Biochemist: The site on this DUF1858 domain-containing protein from Bacillota mixes greasy side chains with lysines. How does a nanobody cover the hydrophobic surface while accommodating all that positive charge?

The target is: MDFRSITVKECFDNPKAVAIIKEMAPSIMKYPIKLFNKKTCGEIFDLVVSKKILPEETAKKIEAAINEIL

The starting nanobody is: QVQLQESGGGLVEAGGSLRLSCLGSGLISSFLPIGWFRQAPGKEREFVASIYLSDGITNYADSVKGRFTISRDNAKNTVYLQMSSLKPEDTAVYYCAGVTRSFRAVWGQGTQVTVSS

Predicted starting complex, target first:
Amino acid sequence: MDFRSITVKECFDNPKAVAIIKEMAPSIMKYPIKLFNKKTCGEIFDLVVSKKILPEETAKKIEAAINEIL
Amino acid sequence: QVQLQESGGGLVEAGGSLRLSCLGSGLISSFLPIGWFRQAPGKEREFVASIYLSDGITNYADSVKGRFTISRDNAKNTVYLQMSSLKPEDTAVYYCAGVTRSFRAVWGQGTQVTVSS
């Protein structure tokens, strides 16, 4: 199972994944992101990149890091 | 433009019920999801419940499933959180929050809920 296919709930309930996001993209932690719990992390990260909330390069690094701890 | 304002907090005995309201200053249909978070003293803010306004799909934190119900009334431009079987651990400031179609976060100011034993 990879980052893009897991739900926001699955990702943000994982303390290791949250720690990675807090370190690499603290701006995401300011959003009420768990309102999106039933969406996939792929959908949400694509949206935040498209809206310029997160640089695409940073999003890809977060994805790779989280994939290693899933 | 759109702002969120909570109301309905207060003091209630354990086992009791309370309904929180979240009123939008603009159309709540401008939100992708809208929902509730809470923060107890000395703790991090935690997710409580959400509703997607396009299809009405809801989601709840495990700690409140079966006790809390989120709903909406588009005519009144309001989202509700019906809380039942309240416990002292539900004591917190409750925040309404949403994300707009332009992906802007909107937070209310919060309403205090205190559950006495």

Structural biologist: Every structure and outcome we discuss is computed, and none is measured. Numbering runs sequentially along each chain, without an antibody scheme. The nanobody's CDR1 and CDR2 meet the target's Leu35 to Lys39, while CDR3 reaches Tyr31, Pro32 and a helix bearing Leu47, Val48 and Lys51. Each round makes swaps in the best nanobody so far, the baseline.

Biochemist: We begin with p.Pro33Ser/p.Ser50Asn/p.Asn59Asp. In CDR1, Pro33 rests on target Leu35 and Phe36. In CDR2, Ser50 hydrogen-bonds to the target's Leu35 backbone, and Asn59 lies against its Lys38.

Structural biologist: Predicted affinity holds steady, so the baseline stays. Ser33 and Asn50 both bond to that backbone, and Asp59 still meets Lys38. The replacements seem to do much the same jobs.

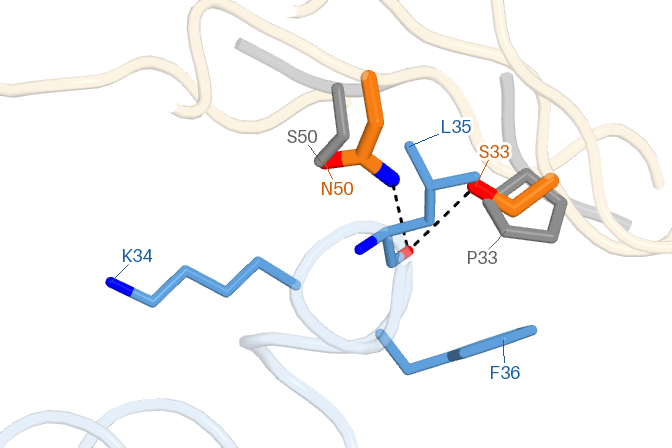
The swaps p.Pro33Ser/p.Ser50Asn beside target Lys34, Leu35 and Phe36, with old side chains gray, new ones orange and target residues blue. Each close-up shows one of several predicted models, with close polar atoms joined by dashes; the text goes by what most predictions agree on, which may be fewer bonds.

Biochemist: What about p.Tyr52Asp? This CDR2 ring lies against target Phe36 and Lys39.

Structural biologist: It is predicted to bind about equally well, and is not kept. Asp52 forms a salt bridge with Lys39, but the ring's packing and the nanobody's Ser50 hydrogen bond disappear, perhaps cancelling the gain.

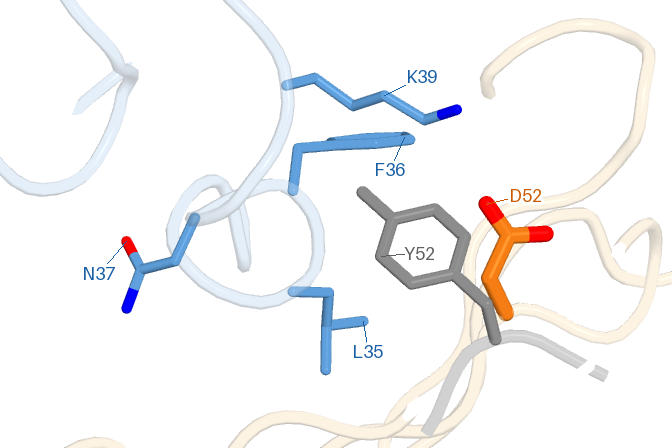
The swap p.Tyr52Asp near target Leu35, Phe36 and Lys39.

Biochemist: Now p.Tyr52Val/p.Asn59Ser/p.Ala105Ile, changing that ring, the contact with target Lys38, and a CDR3 alanine touching target Tyr31.

Structural biologist: Predicted affinity decreases. Ser59 bonds to target Asn37 and Ile105 reaches target Pro32, but Val52 finds no steady partner. The nanobody's Phe37 and Ala97 lose packing, and its Asp62 nears target Asp13. Poorer seating and charge repulsion may both contribute.

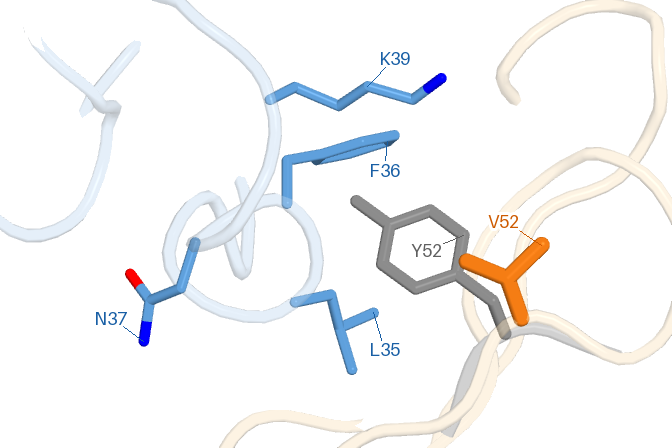
The swap p.Tyr52Val near target Phe36, Asn37 and Lys39.

Biochemist: And p.Ser30Asn, in CDR1, where the serine has no steady target contact?

Structural biologist: Predicted affinity rises, and this becomes the baseline. Asn30 has no steady contact either, and a salt bridge from framework Glu44 to target Lys22 disappears. The contacts don't explain the gain.

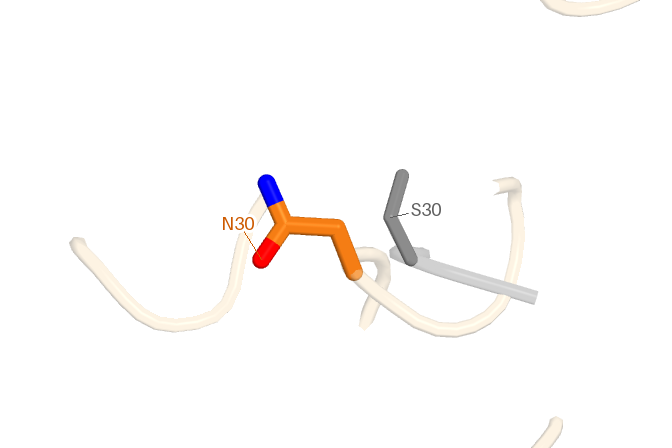
The swap p.Ser30Asn, with no target residue close enough to draw.

Biochemist: In CDR3, Arg101 only grazes target Lys51. What does p.Arg101Ile do?

Structural biologist: Predicted affinity is essentially unchanged, so Arg101 stays. Ile101 makes a backbone hydrogen bond to Lys51, but neither that nor removing a positive charge appears to count for much here.

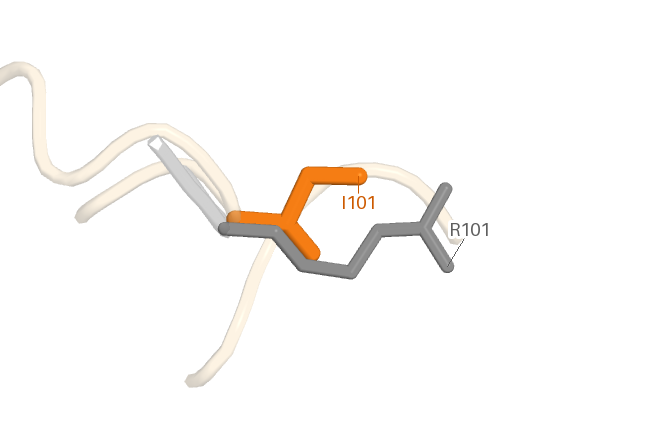
The swap p.Arg101Ile, with no target residue within drawing range.

Biochemist: Consider p.Asn59Ser/p.Val99Arg/p.Phe103Pro. Asn59 meets target Lys38. In CDR3, Val99 covers target Pro32 and Phe36, while Phe103 nestles among the target's Tyr31, Phe36, Leu47, Val48, Lys51 and Ile53, its backbone bonding to Tyr31.

Structural biologist: This is far less likely to bind, by the model, which cannot place the nanobody with confidence. Arginine brings charge to a greasy patch, and proline lacks both an aromatic ring and a backbone NH. Either could be responsible.

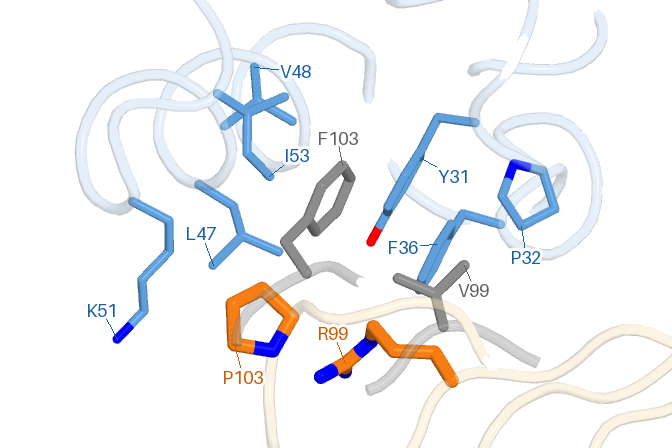
The swaps p.Val99Arg/p.Phe103Pro with target Tyr31, Pro32, Phe36 and Leu47.

Biochemist: Next is p.Asn59Phe/p.Phe103Ile/p.Arg104Phe. Besides the Lys38 contact and that pocket residue, it changes a CDR3 arginine that brushes target Tyr31.

Structural biologist: Predicted affinity falls sharply. Ile103 keeps the backbone bond but misses target Phe36 and Val48. Phe59 shifts to target Asn37, Phe104 has no steady partner, and the nanobody's Thr58 loses its backbone bond to Lys38. The damage could come from several places.

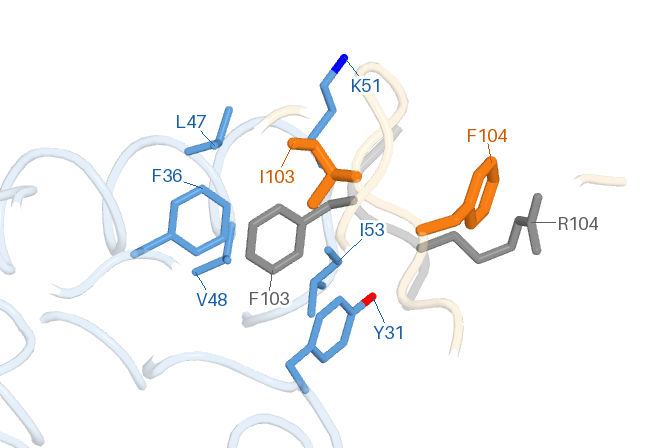
The swaps p.Phe103Ile/p.Arg104Phe with target Tyr31, Phe36 and Val48.

Biochemist: How about p.Pro33Tyr/p.Phe103Met/p.Ala105Met? These residues sit on target Leu35 and Phe36, in the pocket, and on target Tyr31, respectively.

Structural biologist: The combination is computed to be strongly unfavorable. Tyr33 reaches target Lys39 and Met105 reaches target Pro32, but Met103 misses Phe36 and Val48, and the nanobody's Leu32 and Ala97 lose their packing. Added bulk may prevent close seating.

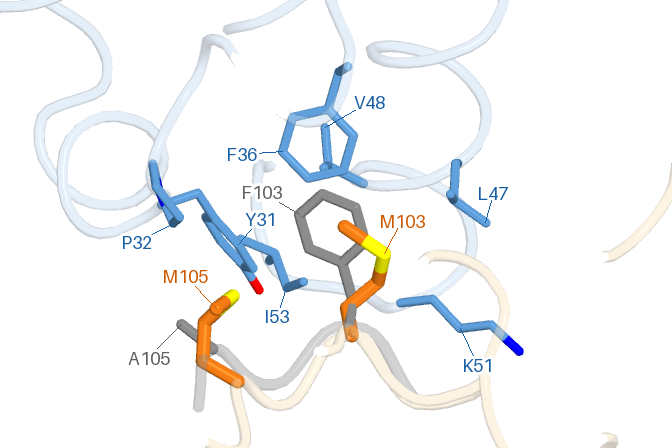
The swaps p.Phe103Met/p.Ala105Met with target Tyr31, Pro32, Phe36 and Val48.

Biochemist: Then p.Ile34Thr/p.Tyr52Ser/p.Phe103Ile, again involving the pocket. Ile34, in CDR1, skims target Leu35. In this baseline, Tyr52 bonds to the target's Leu35 and Phe36 backbone as well as packing.

Structural biologist: Predicted affinity barely moves, and the baseline stands. Thr34 still skims Leu35, Ser52 has no steady contact, and Ile103 again misses Phe36 and Val48. So isoleucine can be tolerated there, and its earlier setback probably involved the accompanying swaps.

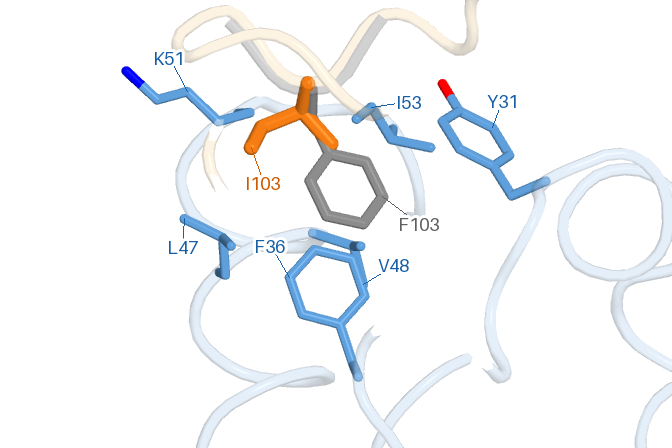
The swap p.Phe103Ile among target Tyr31, Leu47, Lys51 and Ile53.

Biochemist: What of p.Pro33Arg/p.Tyr52Leu/p.Arg104Glu? Pro33 and Tyr52 both touch target Phe36, and Arg104 brushes target Tyr31.

Structural biologist: It is predicted to bind neither better nor worse, and is set aside. Arg33 bonds to the target's Leu35 backbone but approaches the like-charged Lys39. Leu52 has no steady contact, and Glu104 only brushes Tyr31. The nanobody's Glu44 bridge returns while its Ser50 bond goes, so gains may offset losses.

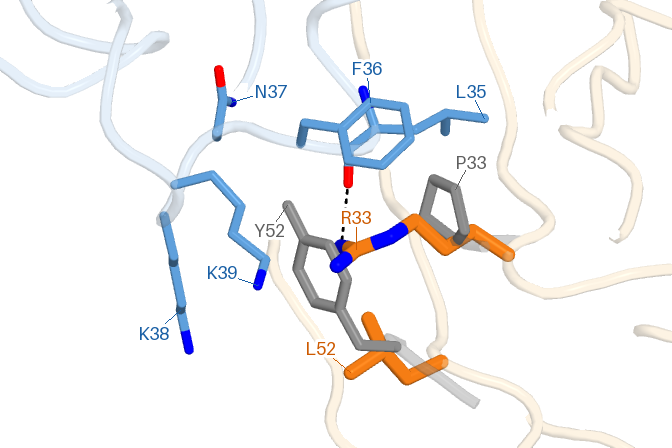
The swaps p.Pro33Arg/p.Tyr52Leu near target Leu35, Phe36 and Lys39.

Biochemist: Suppose only the ring in the pocket changes, with p.Phe103Leu?

Structural biologist: The swap is computed to be neutral, and Phe103 stays. Leu103 keeps the backbone bond and packs against target Leu47, Val48, Lys51 and Ile53, though no longer Tyr31 or Phe36. The pocket apparently accepts a hydrophobic side chain that isn't aromatic.

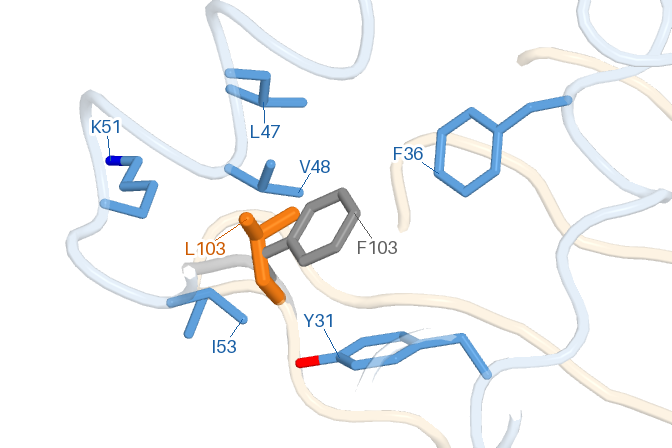
The swap p.Phe103Leu among target Leu47, Val48, Lys51 and Ile53.

Biochemist: And p.Ser50Glu, at the serine that bonds to the target's Leu35 backbone?

Structural biologist: That is predicted to bind worse. Glu50 touches Leu35 without the bond, and the nanobody's Leu32 and Tyr52 come off target Phe36. Earlier rounds lose that bond harmlessly, so glutamate's length and charge are the likelier trouble.

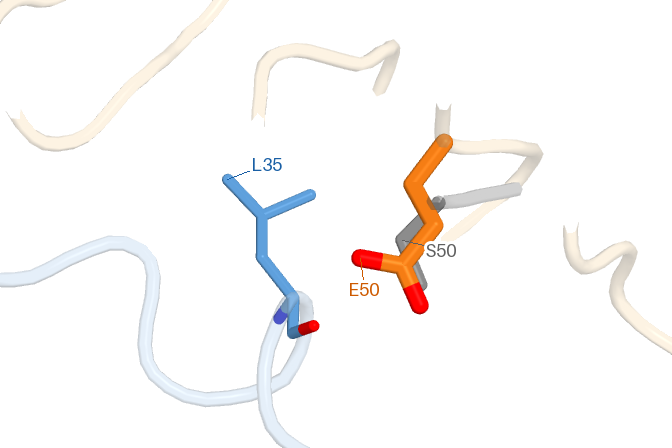
The swap p.Ser50Glu beside target Leu35.

Biochemist: Take p.Tyr52Leu/p.Ser54Arg/p.Arg101Val. Tyr52 lies on target Phe36 and Lys39, Ser54 in CDR2 has no steady partner, and Arg101 grazes target Lys51.

Structural biologist: Predicted affinity increases, and all three enter the baseline. Leu52 packs against Lys39, and the nanobody's Ile57 settles on target Lys38 as the Thr58 bond disappears. Arg54 has no steady contact, and Val101 only grazes Lys51. Packing along the lysines' hydrocarbon stems may help, but no single swap can take the credit.

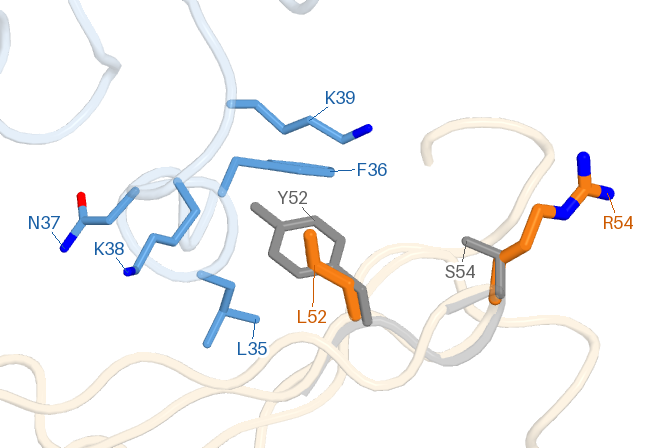
The swaps p.Tyr52Leu/p.Ser54Arg near target Phe36, Lys38 and Lys39.

Biochemist: What happens with p.Val99Gly, where the valine covers target Pro32 and Phe36?

Structural biologist: Predicted affinity decreases steeply. Gly99 merely brushes target Tyr31, and the nanobody's Phe103 loses its backbone bond and its hold on target Phe36 and Lys51. New CDR2 contacts don't compensate. Valine probably both covers the patch and braces CDR3, whereas glycine leaves a gap and adds flexibility.

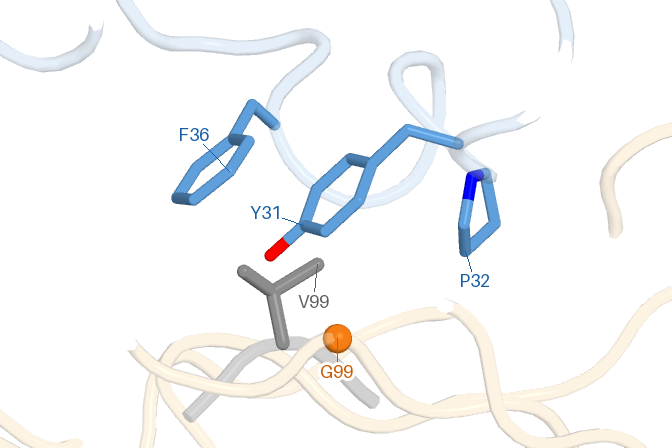
The swap p.Val99Gly beside target Tyr31, Pro32 and Phe36.

Biochemist: Now p.Thr58Trp/p.Val101Tyr/p.Phe103Arg. Thr58 in CDR2 and Val101 lightly touch target Lys38 and Lys51, respectively, and Phe103 fills the pocket.

Structural biologist: By the model, it is much less likely to bind. Trp58 makes a backbone bond to Lys38, and Tyr101 has no steady partner. Arg103 keeps its backbone bond but packs only on target Leu47 and Lys51. Charge in a greasy pocket beside a lysine is a plausible cause, though it isn't isolated.

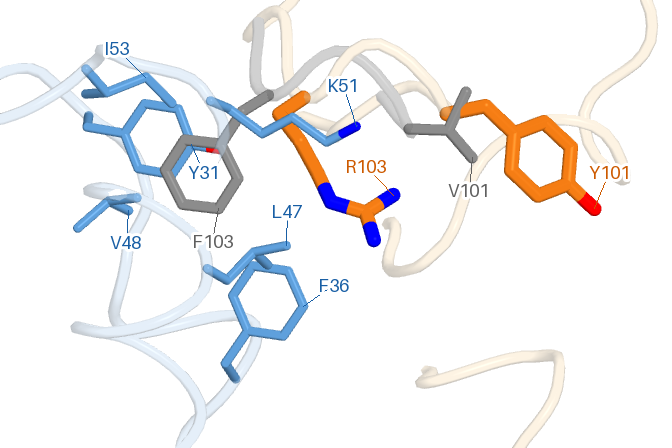
The swaps p.Val101Tyr/p.Phe103Arg with target Tyr31, Leu47 and Lys51.

Biochemist: And p.Ala105Tyr, enlarging the residue against target Tyr31?

Structural biologist: Predicted affinity stays level, so Ala105 remains. Tyr105 spreads over target Lys30, Tyr31 and Pro32, and framework Trp107 bonds to the Lys30 backbone. There seems to be room here, but little reward for filling it.

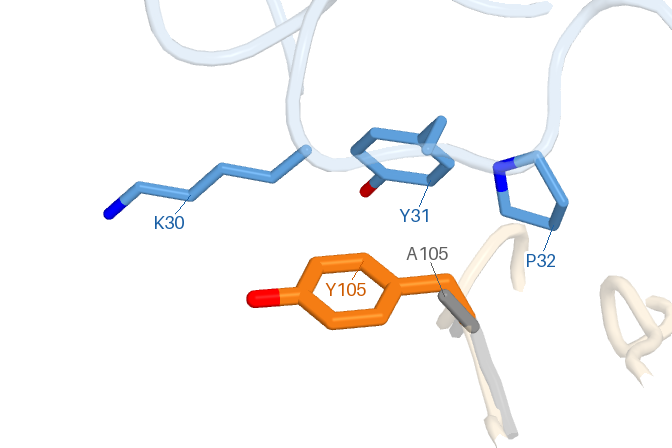
The swap p.Ala105Tyr against target Lys30, Tyr31 and Pro32.

Biochemist: What about p.Ile34Leu, at the residue skimming target Leu35?

Structural biologist: It is predicted to bind much as before, and isn't adopted. Leu34 skims Leu35 too, as one might expect of a similar side chain with so little contact.

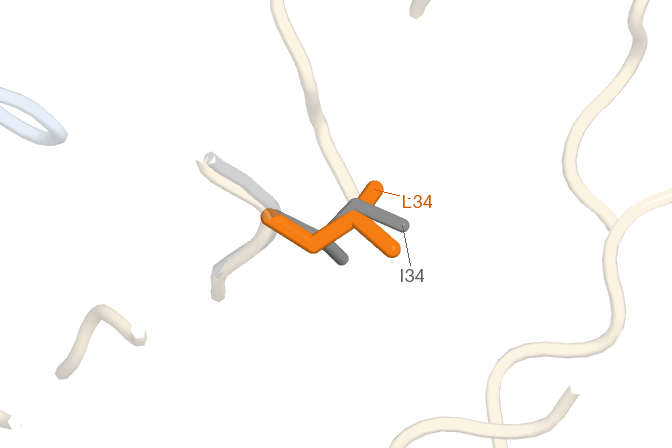
The swap p.Ile34Leu, with no target residue near enough to show.

Biochemist: Then p.Ile34Tyr/p.Val101Arg/p.Phe103Leu, changing the light contacts with target Leu35 and Lys51 along with the pocket residue?

Structural biologist: Predicted affinity falls a long way. Tyr34 and Arg101 make only light contact, and Leu103 packs as it does alone. The nanobody's Leu32 leaves target Phe36, Val99 leaves target Pro32, and the Ser50 bond breaks. Since Arg101 and Leu103 are tolerated earlier, bulky Tyr34 may be distorting CDR1, although the combination could be at fault.

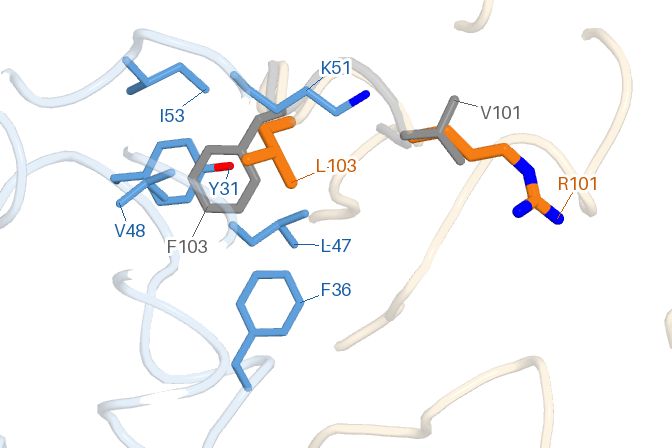
The swaps p.Val101Arg/p.Phe103Leu with target Leu47, Val48, Lys51 and Ile53.

Biochemist: Which design comes out best overall?

Structural biologist: The one carrying p.Ser30Asn/p.Tyr52Leu/p.Ser54Arg/p.Arg101Val. It is predicted to bind far better than the start, with a confidently modelled interface.

Its sequence is: QVQLQESGGGLVEAGGSLRLSCLGSGLISNFLPIGWFRQAPGKEREFVASILLRDGITNYADSVKGRFTISRDNAKNTVYLQMSSLKPEDTAVYYCAGVTVSFRAVWGQGTQVTVSS

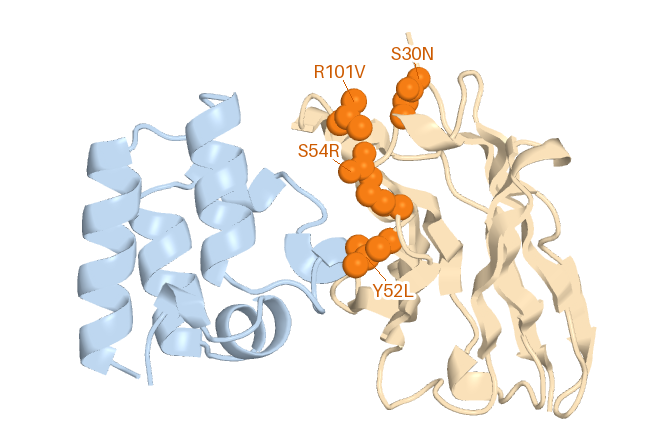
The whole final complex, with the target pale blue, the nanobody pale orange and side chains that differ from the start as orange spheres.

Biochemist: So what does this target want from a binder?

Structural biologist: The predictions favor a hydrophobic CDR3, with Val99 over target Pro32 and Phe36, and phenylalanine or leucine at 103, in the pocket and bonding through its backbone to target Tyr31. Around these, the nanobody's Leu32, Pro33, Phe37, Phe47, Ala97 and Trp107 cover the target's stretch from Pro32 to Phe36.

In CDR2, they favor a small, neutral, polar residue at 50 for the target's Leu35 backbone. The best design lays Leu52, Ile57 and Asn59 along the target's lysines, while a salt bridge from 52 brings no predicted gain. Keep Asn30, Arg54 and Val101 too, though their contacts explain little.

The predictions argue against glycine at 99 and glutamate at 50. Less directly, since the evidence comes from combined swaps, they discourage arginine at 99, proline or arginine at 103, and tyrosine at 33 or 34.